Interviewer: The target is an RlpA-like double-psi beta-barrel protein from Agaricomycetes. Its site sets acidic, polar loops beside strands bearing hydrophobic side chains. How can one nanobody accommodate both?

The target sequence: MFSRIAVIALFASAATLVKGANYGDGTYYQTGLGACGEYNSDTDYIAAVAAQTFDSFPGAGPNPNNNPICNKLIQANYQGRSVVVAITDRCGGCTGGADLDFSPAAFGQLADLSVGRLHGVEWDYI

The starting nanobody: EVQLLESGGGEVQPGGSLRLSCAASGFTFSDSVMSWYRQAPGKQREWVSTISSDGKTFYAESVKGRFTISRDNAKNTLYLQMSSLRAEDTAVYYCAKLGISTIPGRGALEIYWGQGTLVTVKP

Predicted complex (target, then binder):
């Protein structure tokens, strides 16, 4: 007996790799007080960047609240979907240097929350 | 205070072209990140294209190669040149300004919307 489930999610658009863009995994987290010193909720359109990105950002210093990356807008793309978020936090648990940890509302614009982790999120500062 | 006024919508045949315009006021346009969104009947509003303040452009996969976003900072005007139009491009098109919330202690994306302009691609 053959059981067939045709999962037709063929967006094998080879994501056109844009030179200079960032590529990493995307996850989501329960929001609150972030490294930029602001308190956010799960419905805000925000993300944490990997510690490597946060700490190496030009002008980063000992006070994370003053990091120039704070409140910059990025656009993240995943398999034909897109979301814009403000950077408000630092992800210490992110293992990839270009990984993003989204608010649940922002992650939900890219994929169902049940997916949990997205591979190959393309993003850039806007 | 932010005002976004779209124009240029209308009826067009498949394969045709339209140019949408968005006149902006109430903010420093040259510093802004601007976008086009669209909403087809019965569907959620979807992103179409973004242009950064320094002119970097981004496109949804469904419109890439057919639509061109541009800005004229001297005229405070955002444009969307649409070509090779298809029936699935029928929607209300919205000009949008992408900003950061000004609520103290709470940074987050805030979007300011225009009223929309209808584009109908006849079957």
């Amino acid at each position: 007996m053959f059981s067939r489930i045709a999962v037709i999610a063929l967006f094998a658009s080879a994501a056109t790799l844009v030179k200079g863009a960032n590529y990493g995994d995307g996850t989501y987290y329960q929001t609150g007080l972030g490294a930029c010193g602001e308190y956010n909720s799960d419905t805000d359109y925000i993300a944490a960047v990997a510690a490597q990105t946060f700490d190496s950002f030009p002008g980063a210093g000992p006070n994370p609240n003053n990091n120039p990356i704070c409140n910059k807008l990025i656009q993240a793309n995943y398999q034909g979907r897109s979301v814009v978020v403000a950077i408000t936090d630092r992800c210490g648990g992110c293992t990839g240097g270009a990984d993003l940890d989204f608010s649940p509302a922002a992650f939900g614009q890219l994929a169902d929350l049940s997916v949990g982790r997205l591979h190959g999120v393309e993003w850039d500062y806007i | 205070e932010v005002q976004l006024l779209e124009s240029g919508g209308g009826e067009v045949q498949p394969g045709g072209s339209l140019r949408l315009s968005c006149a902006a006021s109430g903010f420093t346009f040259s510093d802004s990140v601007m976008s086009w969104y669209r909403q087809a009947p019965g569907k959620q509003r979807e992103w179409v294209s973004t242009i950064s303040s320094d002119g970097k452009t981004f496109y949804a996969e469904s419109v890439k190669g057919r639509f061109t976003i541009s800005r004229d900072n001297a005229k405070n005007t955002l444009y969307l040149q649409m070509s090779s139009l298809r029936a699935e491009d029928t929607a209300v098109y919205y000009c949008a300004k992408l900003g950061i919330s000004t609520i103290p202690g709470r940074g987050a994306l805030e979007i300011y919307w225009g009223q929309g302009t209808l584009v109908t691609v006849k079957p």

Designer: We can compare substitutions, though all structures and binding outcomes here are computer predictions, not measurements. Numbering is sequential along each chain, with no antibody scheme.

Interviewer: Take L98H+G107A, in CDR3. Leu98 rests on target Val84, and Gly107's backbone hydrogen-bonds to target Glu38 and Asn40.

Designer: It greatly underperforms the start in silico. No reliable pose emerges, so either substitution could be responsible.

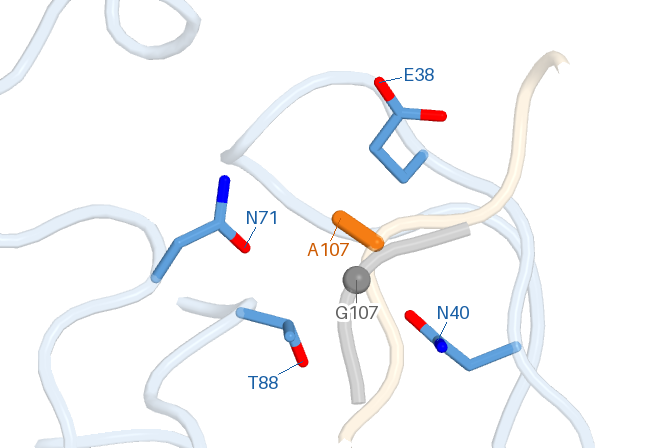
G107A near target Glu38 and Asn40, with the old residue gray, the new orange and the target's residues blue. Only one of the repeated predictions is pictured each time, with dashes for its possible hydrogen bonds; the discussion ignores those that don't recur across predictions.

Interviewer: And R106E+L109F? Arg106 bonds to target Ser41 and Asp44, while Leu109 lies against target Tyr45 and Val84.

Designer: This variant also underperforms badly, with no dependable placement. Glutamate may be repelled by the acidic loop, or phenylalanine may be too bulky.

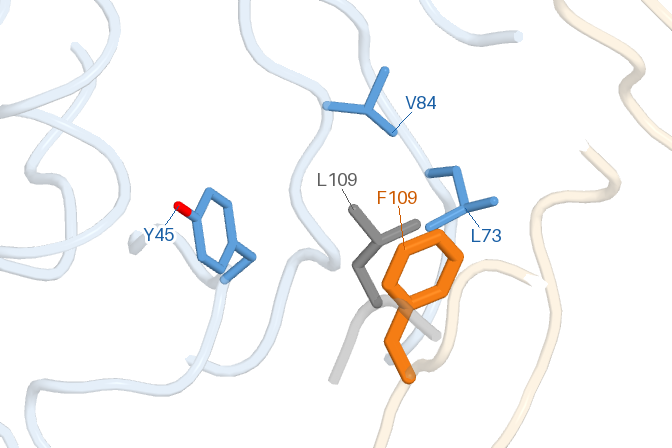
L109F, overlaid on the earlier pose, beside target Tyr45, Leu73 and Val84.

Interviewer: S52R+R106Y changes that arginine along with CDR2's Ser52, which touches target Ile126.

Designer: Predicted binding falls far below the start's. The pose is uncertain, though tyrosine cannot supply the original salt bridge.

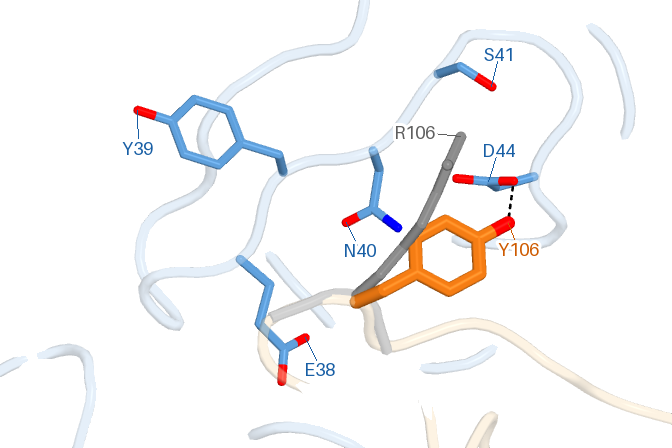
R106Y near target Ser41 and Asp44.

Interviewer: What about G105K+R106Y? Gly105 pairs backbone to backbone with target Tyr39.

Designer: It underperforms in silico. Lys105 takes over the bridge to target Asp44 and Tyr106 leans on target Glu38, apparently too little to repay the lost hydrogen bonds.

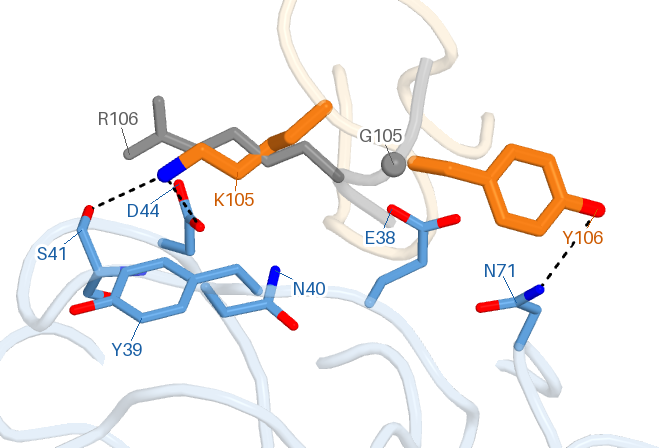
G105K+R106Y with target Glu38, Tyr39 and Asp44.

Interviewer: S52D+G99V alters the serine on target Ile126 and a CDR3 glycine that grazes target Leu73.

Designer: The computed loss is large. Neither new residue holds a contact. The framework gains some, but binder Val33 leaves target Ile126, and binder Lys56 and Phe58 leave target Asp124, which may repel the added aspartate.

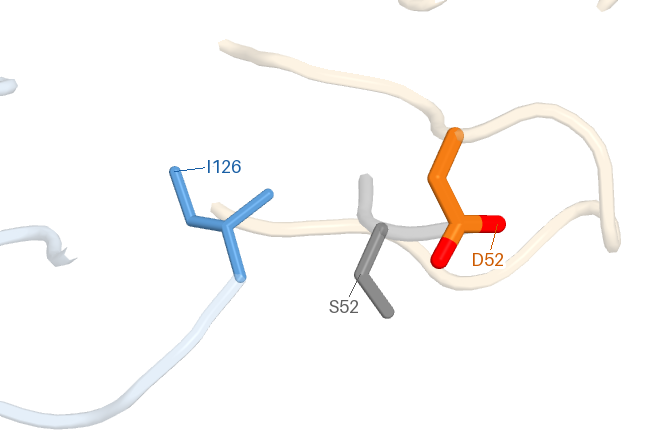
S52D beside target Ile126.

Interviewer: How does G107K+A108I fare? Gly107 bonds to the acidic loop, and Ala108 sits against target Asp44.

Designer: It underperforms the start. Lys107 meets target Glu38 and Asn71, and Ile108 adds target Ile46, but hydrogen bonds to target Tyr39 and Ser41 vanish. The extra bulk may displace neighbouring CDR3 residues.

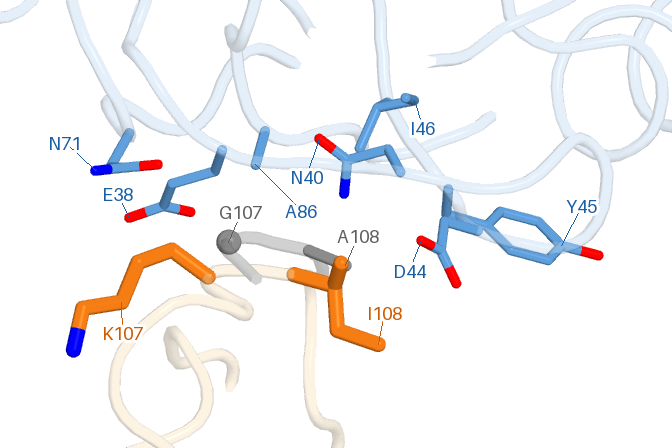
G107K+A108I among target Glu38, Asp44, Ile46 and Asn71.

Interviewer: S52G+R106S shrinks residues touching target Ile126 and Asp44, respectively.

Designer: In silico it underperforms severely and finds no convincing pose. Losing the arginine's charge and reach is one plausible cause.

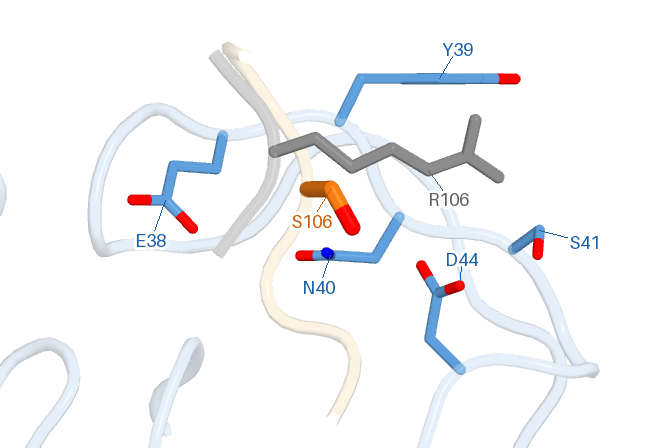
R106S near target Ser41 and Asp44.

Interviewer: And I100L+G107R? Ile100 contacts target Asn71 and Leu73, while Gly107 offers the acidic loop only its backbone.

Designer: This outperforms the start in silico and becomes the best design so far. Leu100 keeps the same partners. Arg107 preserves the backbone bonds and adds packing and a salt bridge with target Glu38. That combination, which lysine did not achieve, probably helps, although neither substitution appears alone.

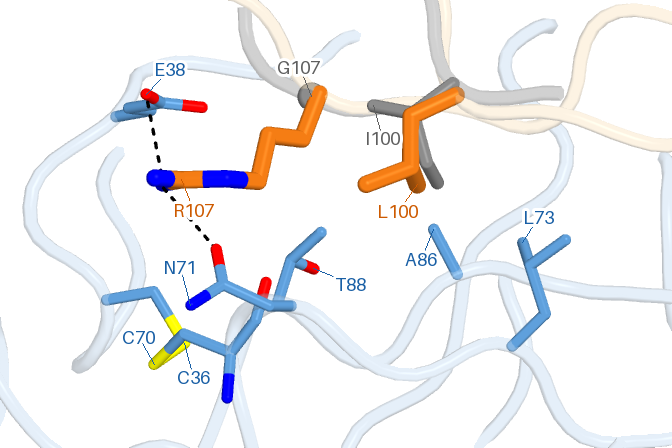
I100L+G107R with target Glu38, Asn71 and Leu73.

Interviewer: Building on that, V33I+L109M? CDR1's Val33 touches target Ile126, and Leu109 touches target Tyr45, Leu73 and Val84.

Designer: It underperforms by a wide margin. Without a trustworthy pose, the contacts cannot say why.

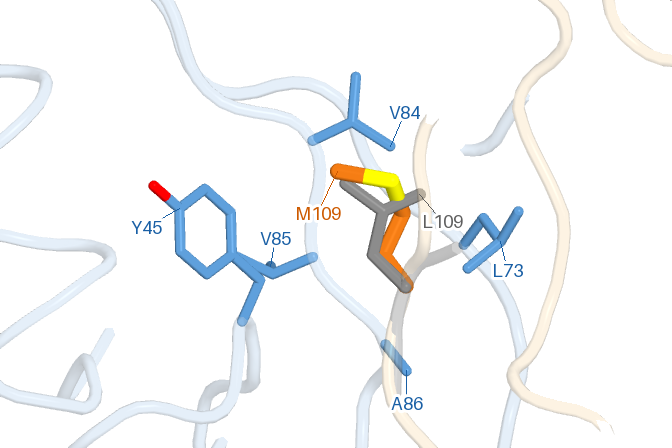
L109M near target Tyr45, Leu73 and Val84.

Interviewer: F58L+L109M pairs the same methionine with a change at CDR2's Phe58, which lies on target Asp124 and Ile126.

Designer: That pair outperforms the best design so far in silico, and both substitutions carry forward. Leu58 settles against target Gln75. Met109 keeps the leucine's contacts, including a backbone bond to target Tyr45, and adds target Val85, perhaps through its flexible reach. The previous loss therefore seems tied to V33I, or to methionine needing Leu58.

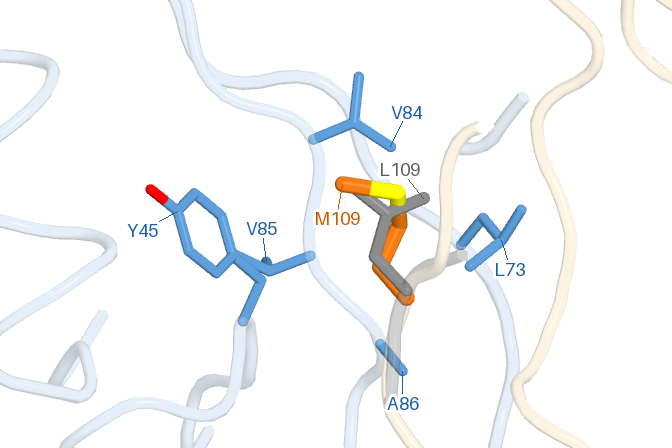
L109M with target Tyr45, Leu73, Val84 and Val85.

Interviewer: What of L98V+L100P? These leucines contact target Val84 and Asn71, respectively.

Designer: The variant underperforms, and the binder shifts. Val98 only brushes target Val84, while Pro100 lies on target Leu73, Val84 and Val85. Backbone bonds from binder Gly105 and Arg106 disappear, possibly because proline reshapes CDR3.

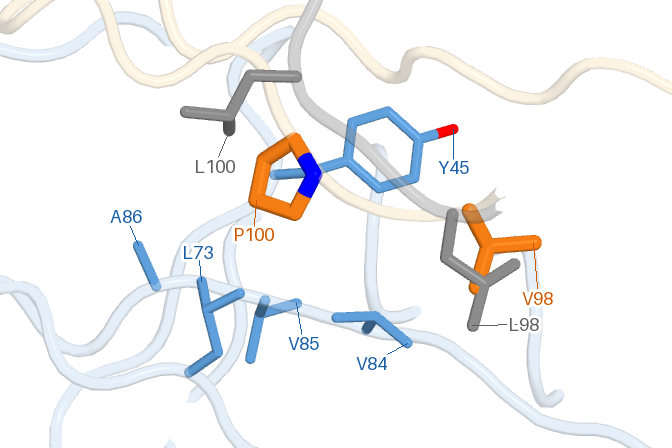
L98V+L100P near target Leu73 and Val84, with the old binder overlaid on the new pose.

Interviewer: G99R+R107Q replaces the glycine skimming target Leu73 and the arginine paired with target Glu38.

Designer: Modelled binding declines, and the pose moves. Arg99 finds no stable partner. Gln107 hydrogen-bonds to target Glu38, Asn40 and Tyr45, but the salt bridge goes, as do contacts from binder Leu98, Leu100 and Gly105. The new bonds seemingly cannot compensate.

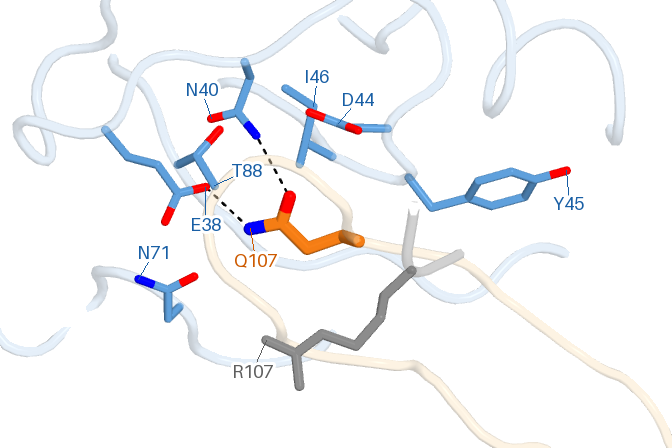
R107Q near target Glu38, Asn40 and Tyr45, with the old binder overlaid on the new pose.

Interviewer: And G105L+R107L, at the residues bonded to target Tyr39 and Glu38?

Designer: It heavily underperforms in silico, leaving the placement unresolved. Leucines probably suit this polar loop poorly, and the binder may need glycine's flexibility.

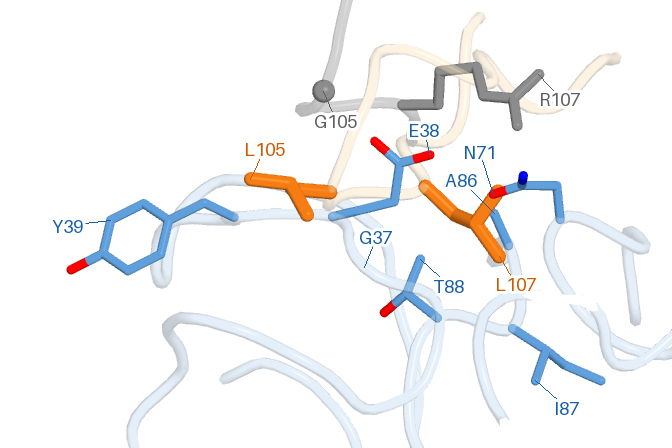
G105L+R107L, overlaid on the earlier pose, near target Glu38 and Tyr39.

Interviewer: V33I+L98Y enlarges the residues resting on target Ile126 and Val84.

Designer: A steep predicted drop follows, with no reliable pose. Crowding is possible at either position.

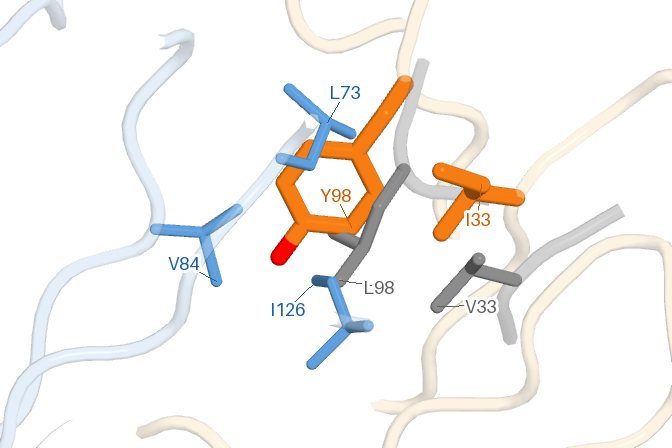
V33I+L98Y with target Leu73, Val84 and Ile126.

Interviewer: How about L98M+R106Y? Leu98 touches target Val84, and Arg106 now engages target Glu38, Asn40, Ser41 and Asp44.

Designer: It underperforms the best design so far. Met98 still touches target Val84, but Tyr106 trades the salt bridge with target Asp44 for a hydrogen bond and packing, and binder Gly105 loses its backbone pairing. A looser hold on that loop is the likely cost.

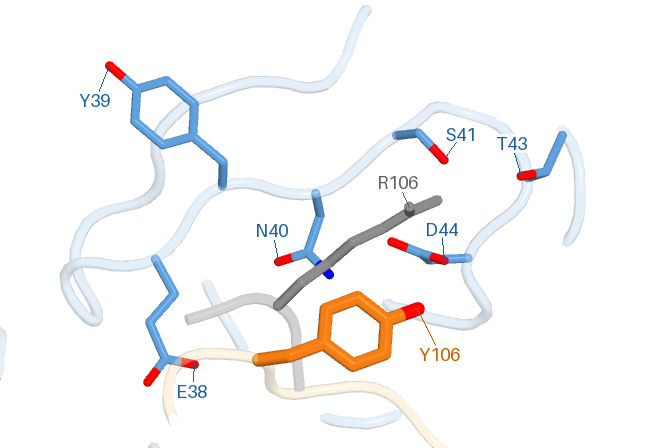
R106Y among target Glu38, Asn40, Ser41 and Asp44.

Interviewer: And K56R+L98D? CDR2's Lys56 forms a salt bridge with target Asp124, while Leu98 covers target Val84.

Designer: In silico it underperforms sharply, and no credible pose remains. I suspect the cost of putting aspartate against a hydrophobic surface, though K56R may contribute.

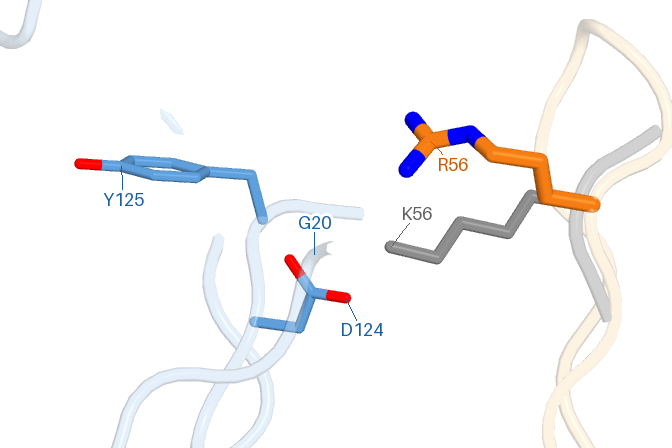
K56R, overlaid on the earlier pose, near target Asp124 and Tyr125.

Interviewer: Which design comes out best overall?

Designer: The one carrying F58L+I100L+G107R+L109M. It far outperforms the start in silico, with a confidently predicted interface.

Its sequence: EVQLLESGGGEVQPGGSLRLSCAASGFTFSDSVMSWYRQAPGKQREWVSTISSDGKTLYAESVKGRFTISRDNAKNTLYLQMSSLRAEDTAVYYCAKLGLSTIPGRRAMEIYWGQGTLVTVKP

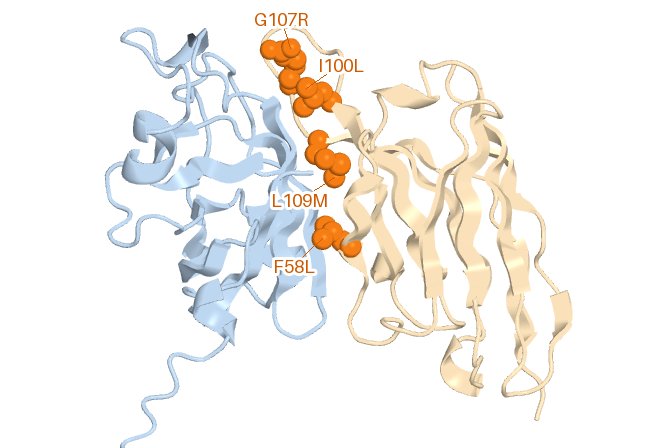
The final complex, with the target pale blue, the binder pale orange and the substituted side chains as orange spheres.

Interviewer: So what does this target want from a binder?

Designer: At the acidic loop, the predictions favor binder Arg106 and Arg107, paired with target Asp44 and Glu38, alongside backbone bonds from binder Gly105 and Met109. Over the strands, they favor nonaromatic hydrophobic side chains, with binder Leu98, Leu100 and Met109 covering target Asn71, Leu73, Val84 and Val85. Outside CDR3, the binder's small Val33 and Ser52 meet target Ile126, its Lys56 pairs with target Asp124, and its Trp47, Thr50 and Leu58 surround target Gln75.

They disfavor replacing binder Val33, Ser52, Leu98, Gly99, Gly105 or either arginine, although paired substitutions leave individual blame uncertain. Above all, they argue against gaining new contacts at the expense of the backbone bonds to the acidic loop.